# An antibody Fv against a DUF2218 domain-containing protein

The target is a DUF2218 domain-containing protein from Actinomycetes.

Target sequence: MTVLTSRADVPTEAPARYAKQLLSHLGRRTTWTTDGDTSSAEIAGGTGRVAVGDGVLTLVAEASDAETLGRVQHVLGSHLERFGQRSELTVTWTGDVAPGPTPPARGEHRRPAEHG

Starting Fv, numbered sequentially along each chain: VH: EVQLQESGPSLVKPSQTLSLTCSVTGDSITKKLWSWIRKFPGNKLEYMGYIYGDGETRYHPSLKSRISITRDTSKNQYYLQLNSVTTEDTATYYCASGGQKVWGAGTTVTVSS VL: DIVLTQSPATLSVTPGDSVSLSCRASQSVDQYLHWYQQKSHESPRLLIKYATTLESGIPSRFSGSGSGTDFTLSINSVETEDFGMYFCQQRNSDPVTFGGGTKLEIK

Co-folded model of the target and the binder:
Amino acid sequence: MTVLTSRADVPTEAPARYAKQLLSHLGRRTTWTTDGDTSSAEIAGGTGRVAVGDGVLTLVAEASDAETLGRVQHVLGSHLERFGQRSELTVTWTGDVAPGPTPPARGEHRRPAEHG
Amino acid sequence: EVQLQESGPSLVKPSQTLSLTCSVTGDSITKKLWSWIRKFPGNKLEYMGYIYGDGETRYHPSLKSRISITRDTSKNQYYLQLNSVTTEDTATYYCASGGQKVWGAGTTVTVSS
Amino acid sequence: DIVLTQSPATLSVTPGDSVSLSCRASQSVDQYLHWYQQKSHESPRLLIKYATTLESGIPSRFSGSGSGTDFTLSINSVETEDFGMYFCQQRNSDPVTFGGGTKLEIK
Repeated sequence: MTVLTSRADVPTEAPARYAKQLLSHLGRRTTWTTDGDTSSAEIAGGTGRVAVGDGVLTLVAEASDAETLGRVQHVLGSHLERFGQRSELTVTWTGDVAPGPTPPARGEHRRPAEHG
Repeated sequence: EVQLQESGPSLVKPSQTLSLTCSVTGDSITKKLWSWIRKFPGNKLEYMGYIYGDGETRYHPSLKSRISITRDTSKNQYYLQLNSVTTEDTATYYCASGGQKVWGAGTTVTVSS
Repeated sequence: DIVLTQSPATLSVTPGDSVSLSCRASQSVDQYLHWYQQKSHESPRLLIKYATTLESGIPSRFSGSGSGTDFTLSINSVETEDFGMYFCQQRNSDPVTFGGGTKLEIK
């Protein structure tokens, strides 16, 4: 009945490029359904969505419980931050879980991982 | 319909700060990307940088030490400051939406003594 | 920085002619190449996004092709309102860069 939803808007002039990287990489484990500028797939037991806008890439995580929502956020966020590392992209989630940005891989200095 | 309009001085002296305003109507500047682009004499275009409506910025590496882009959400405006200008900064300055779908009319700024 | 080289620098044509404008990138920009028109005393206008997709409201006589490093903007049967400057832009890699432009002028 209740669907938890969280959103991250990632500013970039290359949203379609990062969307293609994300869909291609995660498409090895799931099938994306694309309708116009929005793609959706099952991710980590929930739903992930990727939407290409003008100067922004929007990520949406949906799940029936907070633990699953957190896993969807992590999968989408960590991969996008890795792909956008040279451009210093950060993913900040808003919505049903009080998320922070996904931390980078160990061994790199980057934006703070702690957040409320 | 989204519209952008640049304003500011048309003449700036070398070593001074160039300050321009972009006024946005027909959309809120929050949660969207807004950019500055300039066109030099000879038709060379340069993407200067952007501000995202929550305040996040990104600048062209060659301008990083002297550029600042800011906004005022209550006025629905964003701003360009370019410090320590030289005659090489003479250009027509444009504000533009994300993906450069919508451009302002442009304002020509001459840097001269 | 990715350099975009447009050719020819100037193209003189008669209304009704069909033309092709070239944009070559110094390294692959995949499909993330866009075309703009700028007429005298006007701001730039987006024509083609993602190499081939016509922007809403742009006449169908405009079309784009190519991917990777070689791109073409085609105008089928040039009309008098089409004269002006044409710029390509890549948004594959930071920084965003533009080509030097092609001037389309009346013969």

All structures and binding changes here are computed, not measured, and reflect how a prediction model rates each variant's interface.

## VH CDR1 and CDR2

Round 1 pairs VH Leu33→Arg with VH Tyr50→Asp, and predicted binding is much weaker than for the starting design, the first parent. In the parent, Leu33 rests against the target's Thr12 and Gly55, while Tyr50 lies on the target's Pro11 and hydrogen-bonds to its backbone. Both mutations put a charge where an uncharged side chain was packing, and their effects cannot be separated here. The variant has no reliable docked structure.

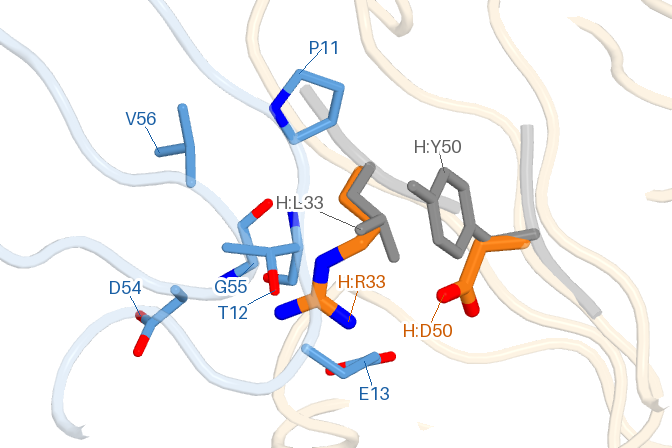
VH Leu33→Arg and Tyr50→Asp near target Pro11, Thr12 and Gly55, with the variant laid onto the parent's pose (old side chains gray, new ones orange, target residues blue). The close-ups each come from a single predicted structure, whose polar contacts are dashed; only those that persist from model to model count as bonds in the text.

In round 2, VH Leu33→Phe scores far below the parent. The model cannot place this variant with confidence either. Phenylalanine keeps the position hydrophobic, so the likely difficulty is shape: a broad, rigid ring may not fit where leucine meets the target's Thr12 and Gly55.

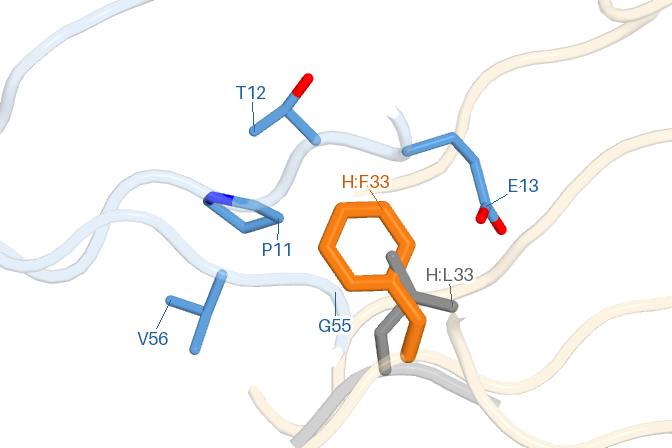
VH Leu33→Phe beside target Thr12, Glu13 and Gly55.

Round 3 tries VH Tyr52→Thr, which is predicted to bind much more weakly. The tyrosine covers Pro11 and Val56, two nonpolar strand residues of the target. Threonine is probably too short to span them, though the variant's placement is too uncertain to confirm this.

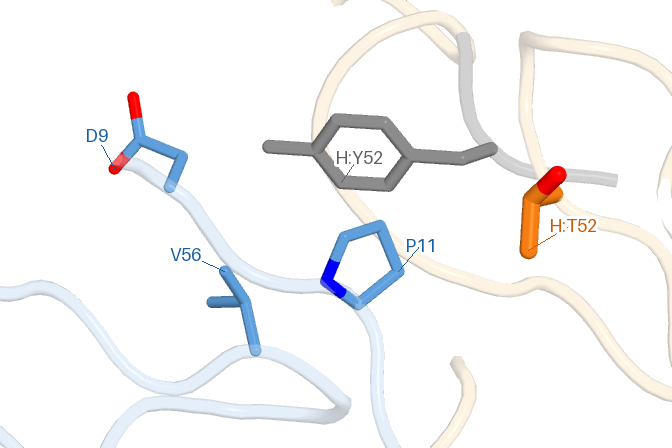
VH Tyr52→Thr with target Asp9, Pro11 and Val56.

## VL CDR3 and CDR1

With VL Arg91→Tyr in round 4, predicted binding is far weaker. The parent's arginine lies along the target's loop residue Glu13, forms a salt bridge with it and hydrogen-bonds to its backbone. Tyrosine has neither the positive charge nor the flexibility, and either loss could matter. No dependable pose emerges.

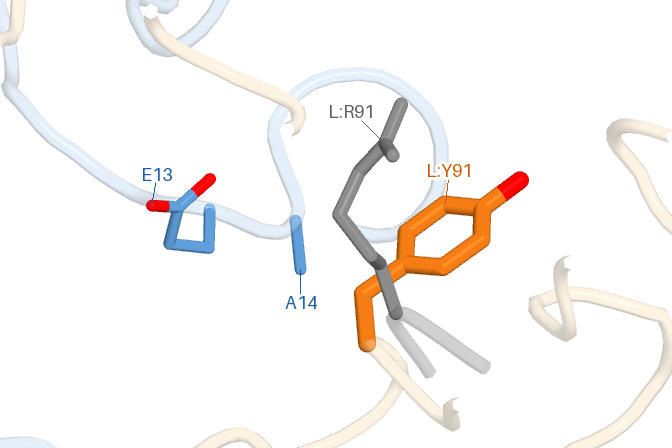
VL Arg91→Tyr next to target Glu13 and Ala14.

Round 5 makes VL Tyr32→Val, and the variant scores well below the parent. The tyrosine ring leans on Ala16 and Arg17 in a target helix. A short, branched valine presumably cannot supply that broad surface, and the model finds no convincing way to dock the variant.

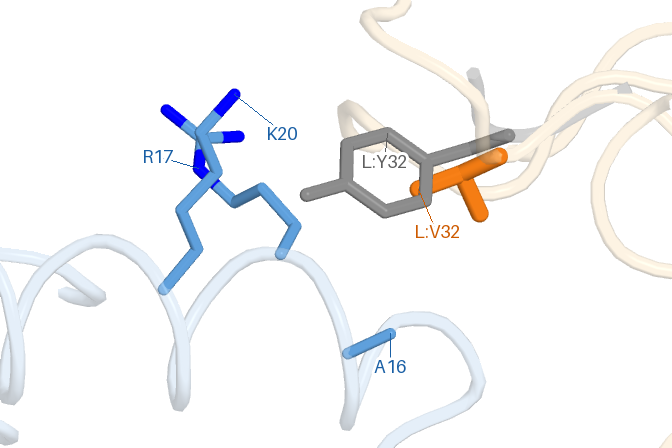
VL Tyr32→Val facing target Ala16, Arg17 and Lys20.

## The VH face around target Pro11 and Asp54

VH Tyr50→Met, in round 6, is predicted to bind far more weakly than the parent. Methionine is large and hydrophobic, but it offers neither a flat ring to lay on the target's Pro11 nor a hydroxyl for the backbone hydrogen bond. Bulk alone seems insufficient, although the predicted complex is too doubtful to show what is lost.

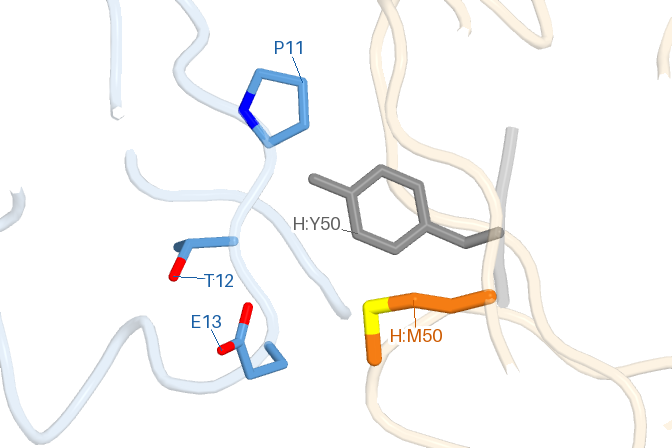
VH Tyr50→Met near target Pro11, Thr12 and Glu13.

Round 7 tests VH Tyr52→Phe, and predicted binding is stronger. The ring still covers the target's Pro11 and Val56 and now also touches Asp9. The tyrosine hydroxyl made no hydrogen bond to the target, so removing it may spare an unpaired polar group at a largely nonpolar patch. Taken with the threonine result, this suggests that the ring is the useful part. This variant becomes the parent.

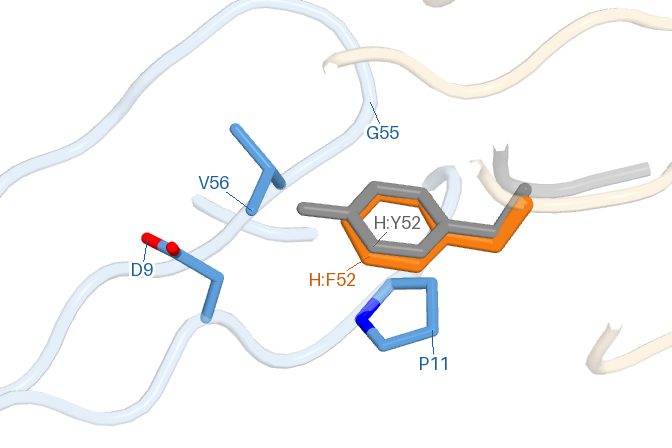
VH Tyr52→Phe with target Asp9, Pro11 and Val56.

In round 8, VH Gly98→Pro in CDR3 scores far below the new parent. Glycine only grazes the target's Glu13, Asp54 and Gly55, whereas proline packs against Asp54. VL Arg91 also gains a salt bridge to Glu13 that this parent lacks, but neighboring VH Gly99 loses its backbone hydrogen bond to Glu13. Proline restricts the backbone and may bend the loop away from that bond, at a cost the new contacts do not repay.

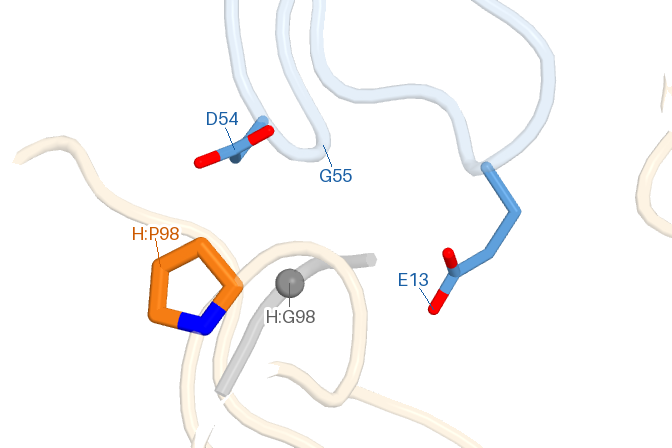
VH Gly98→Pro among target Glu13, Asp54 and Gly55.

Predicted binding is much weaker with VH Tyr50→Val in round 9, and the variant cannot be docked reliably. Valine is shorter than methionine and likewise lacks the ring and hydroxyl that engage the target's Pro11. The two results point to a need for tyrosine's particular features, without showing which counts more.

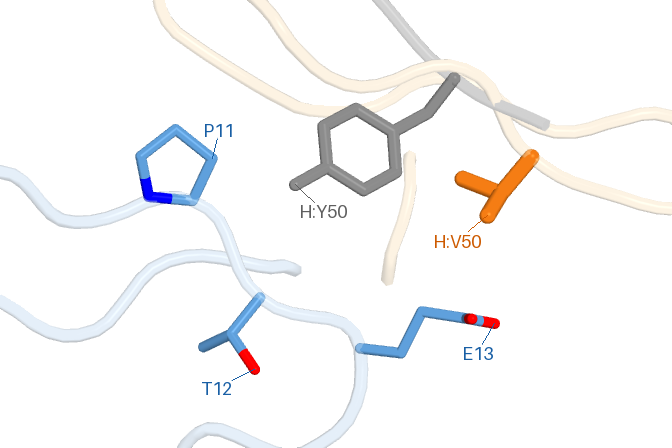
VH Tyr50→Val near target Pro11, Thr12 and Glu13.

## VL CDR1 with VH CDR2 and CDR1

Round 10 combines VH Glu56→Asn with VL Tyr32→Phe, and the variant is predicted to bind more tightly than the parent. In VH, Glu56 packed against the target's Pro11, while the shorter, neutral asparagine hardly reaches it. In VL, Tyr32 had a hydrogen bond to the backbone of the target's Ala16 in this parent. Phenylalanine gives that up, keeps the packing on Ala16 and Arg17, and extends it to Lys20.

The gain could come from wider ring contact with the helix, from removing a negative charge near an acidic part of the target, or from both. Neither mutation is tested alone, and both pass into the new parent.

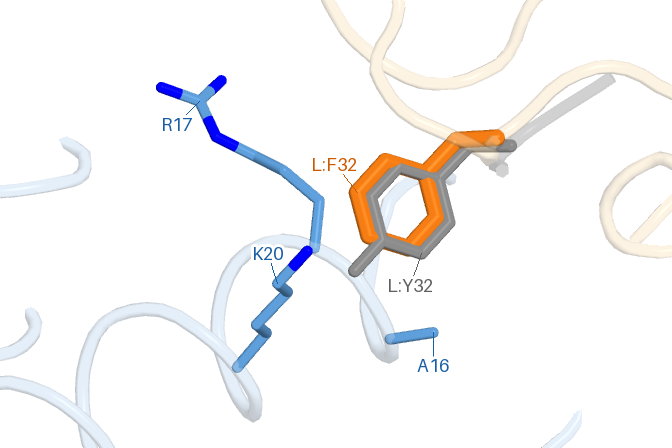
VL Tyr32→Phe against target Ala16, Arg17 and Lys20.

Round 11 retries VH Leu33→Phe on this background, and it scores far below the parent. Leucine now touches the target's Glu13 as well as Thr12 and Gly55. As in round 2, the phenylalanine variant has no trustworthy pose, so the intervening mutations do not appear to have made room for a ring.

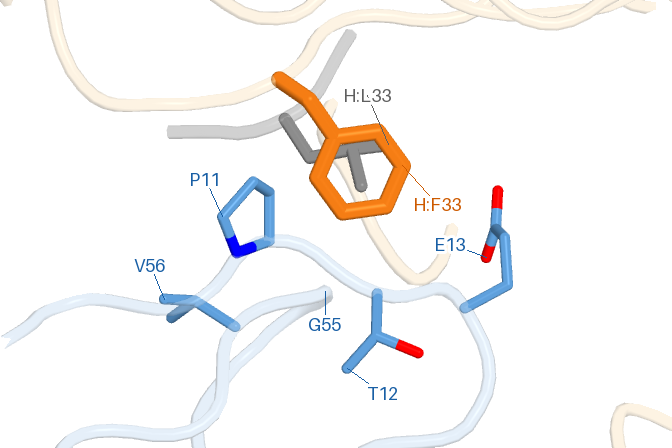
VH Leu33→Phe with target Thr12, Glu13 and Gly55.

For VH Leu33→Arg alone, in round 12, predicted binding is far weaker. The target's Glu13 might seem a natural partner for arginine, but no credible complex forms in the model. A long, charged side chain probably suits this close packing site poorly. The mutation could by itself account for the result of round 1, which leaves the effect of VH Tyr50→Asp unknown.

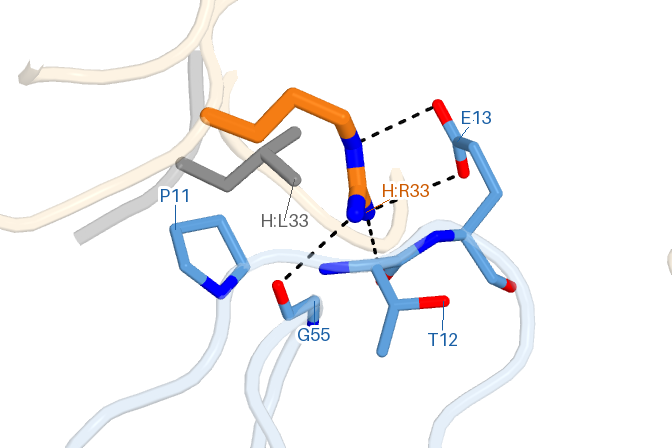
VH Leu33→Arg beside target Thr12, Glu13 and Gly55.

Round 13 makes VH Leu33→Thr, which is predicted to bind much more weakly and also leaves the pose unresolved. The smaller, more polar threonine may underfill the space against the target's Thr12, Glu13 and Gly55. With an aromatic, a charged and a small replacement all scoring lower, the site appears to select for leucine's size and shape as well as its hydrophobicity.

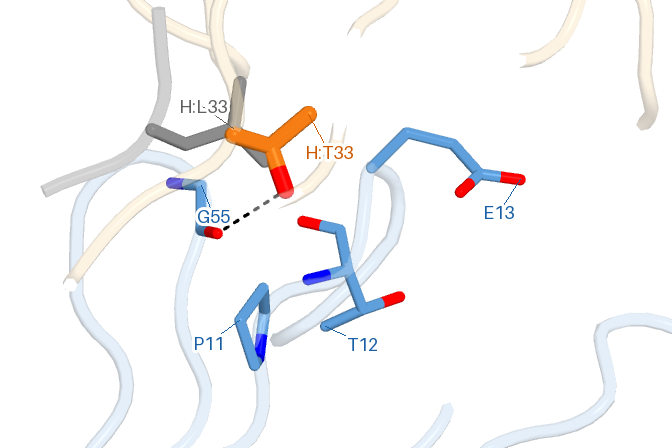
VH Leu33→Thr near target Thr12, Glu13 and Gly55.

## VL CDR1 and VH CDR3

In round 14, VL Phe32→Leu scores well below the parent. Leucine still meets the target's Ala16 and Arg17 but no longer Lys20. Farther away, VH Arg58 loses both its hydrogen bond to the backbone of the target's Ser87 and its salt bridge to Glu88. VL Val96 comes off the target's Glu13, although VL Arg91 gains a salt bridge there. Changes this widespread suggest that the ring helps set how the whole Fv sits, which would also fit the valine result.

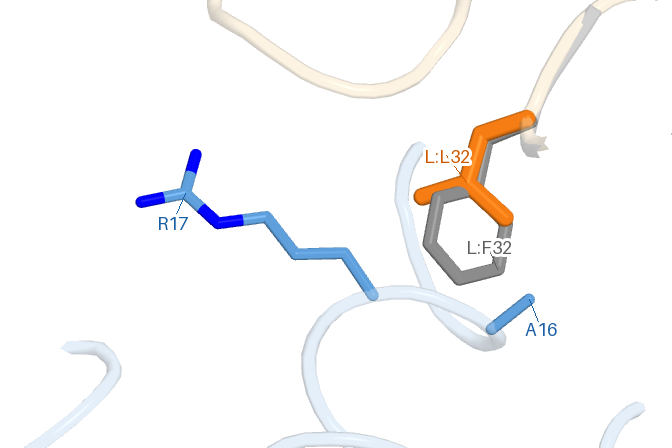
VL Phe32→Leu at target Ala16 and Arg17, with the parent laid onto the variant's pose.

Round 15 introduces VH Gly98→Ala, and predicted binding is stronger. Where glycine made only glancing contacts, the methyl group packs against the target's Asp54. Proline reached Asp54 too, but alanine preserves the VH Gly99 hydrogen bond to Glu13, so it seems to fill a small gap without distorting the loop. VL Phe32 loses its contact with the target's Lys20, suggesting that this contact is dispensable. The mutation is kept.

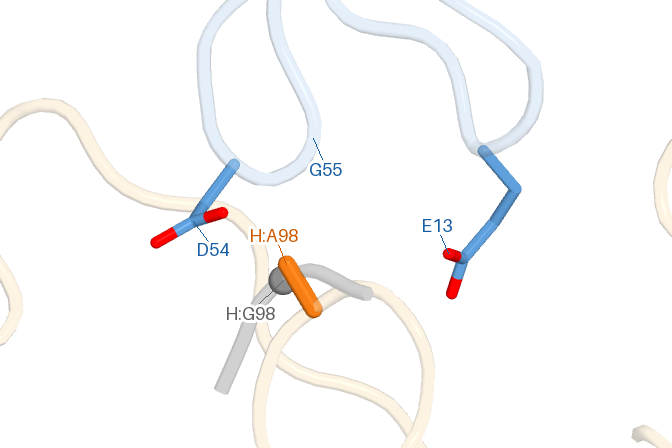
VH Gly98→Ala among target Glu13, Asp54 and Gly55.

## The resulting Fv

The best design carries VH Tyr52→Phe, Glu56→Asn and Gly98→Ala, together with VL Tyr32→Phe. It is predicted to bind much more tightly than the starting design, and its interface is modelled with confidence.

Its sequence: VH: EVQLQESGPSLVKPSQTLSLTCSVTGDSITKKLWSWIRKFPGNKLEYMGYIFGDGNTRYHPSLKSRISITRDTSKNQYYLQLNSVTTEDTATYYCASAGQKVWGAGTTVTVSS VL: DIVLTQSPATLSVTPGDSVSLSCRASQSVDQFLHWYQQKSHESPRLLIKYATTLESGIPSRFSGSGSGTDFTLSINSVETEDFGMYFCQQRNSDPVTFGGGTKLEIK

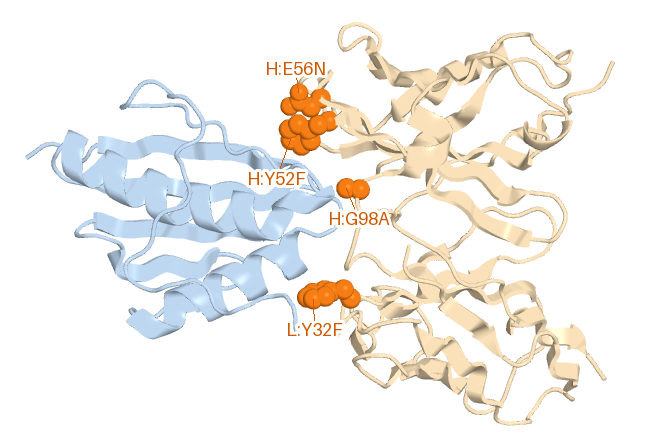
The whole complex, with the target pale blue, the Fv pale orange and the side chains that differ from the start as orange spheres.

## What the target wants

The predictions favor a binder that surrounds the target's Glu13. VH Tyr47, VH Gln100 and the backbone of VH Gly99 hydrogen-bond to it, while VH Leu33, VL Arg91 and VL Val96 pack against it. Arginine is favored over tyrosine at VL 91, but its salt bridge is a poor guide: it is absent from the best design and present in two low-scoring variants.

Around this center, the model prefers aromatic rings: tyrosine at VH 50 for the target's Pro11, phenylalanine at VH 52 across Pro11 and Val56, and a ring at VL 32 against Ala16 and Arg17. It also favors leucine at VH 33 and a small alanine at VH 98 beside the target's Asp54. Further polar contacts, never mutated here, link VH Arg58 to the target's Ser87 and Glu88, VL Asp94 to Ser87, VL Asp30 to Lys20, and the backbone of VL Asn92 to Arg17.

The predictions argue against replacing any of those three rings with a nonaromatic side chain, changing the size or charge of VH Leu33, or putting proline at VH 98. The favored changes are modest ones that preserve the existing packing and the hydrogen bonds from VH to the target's Glu13.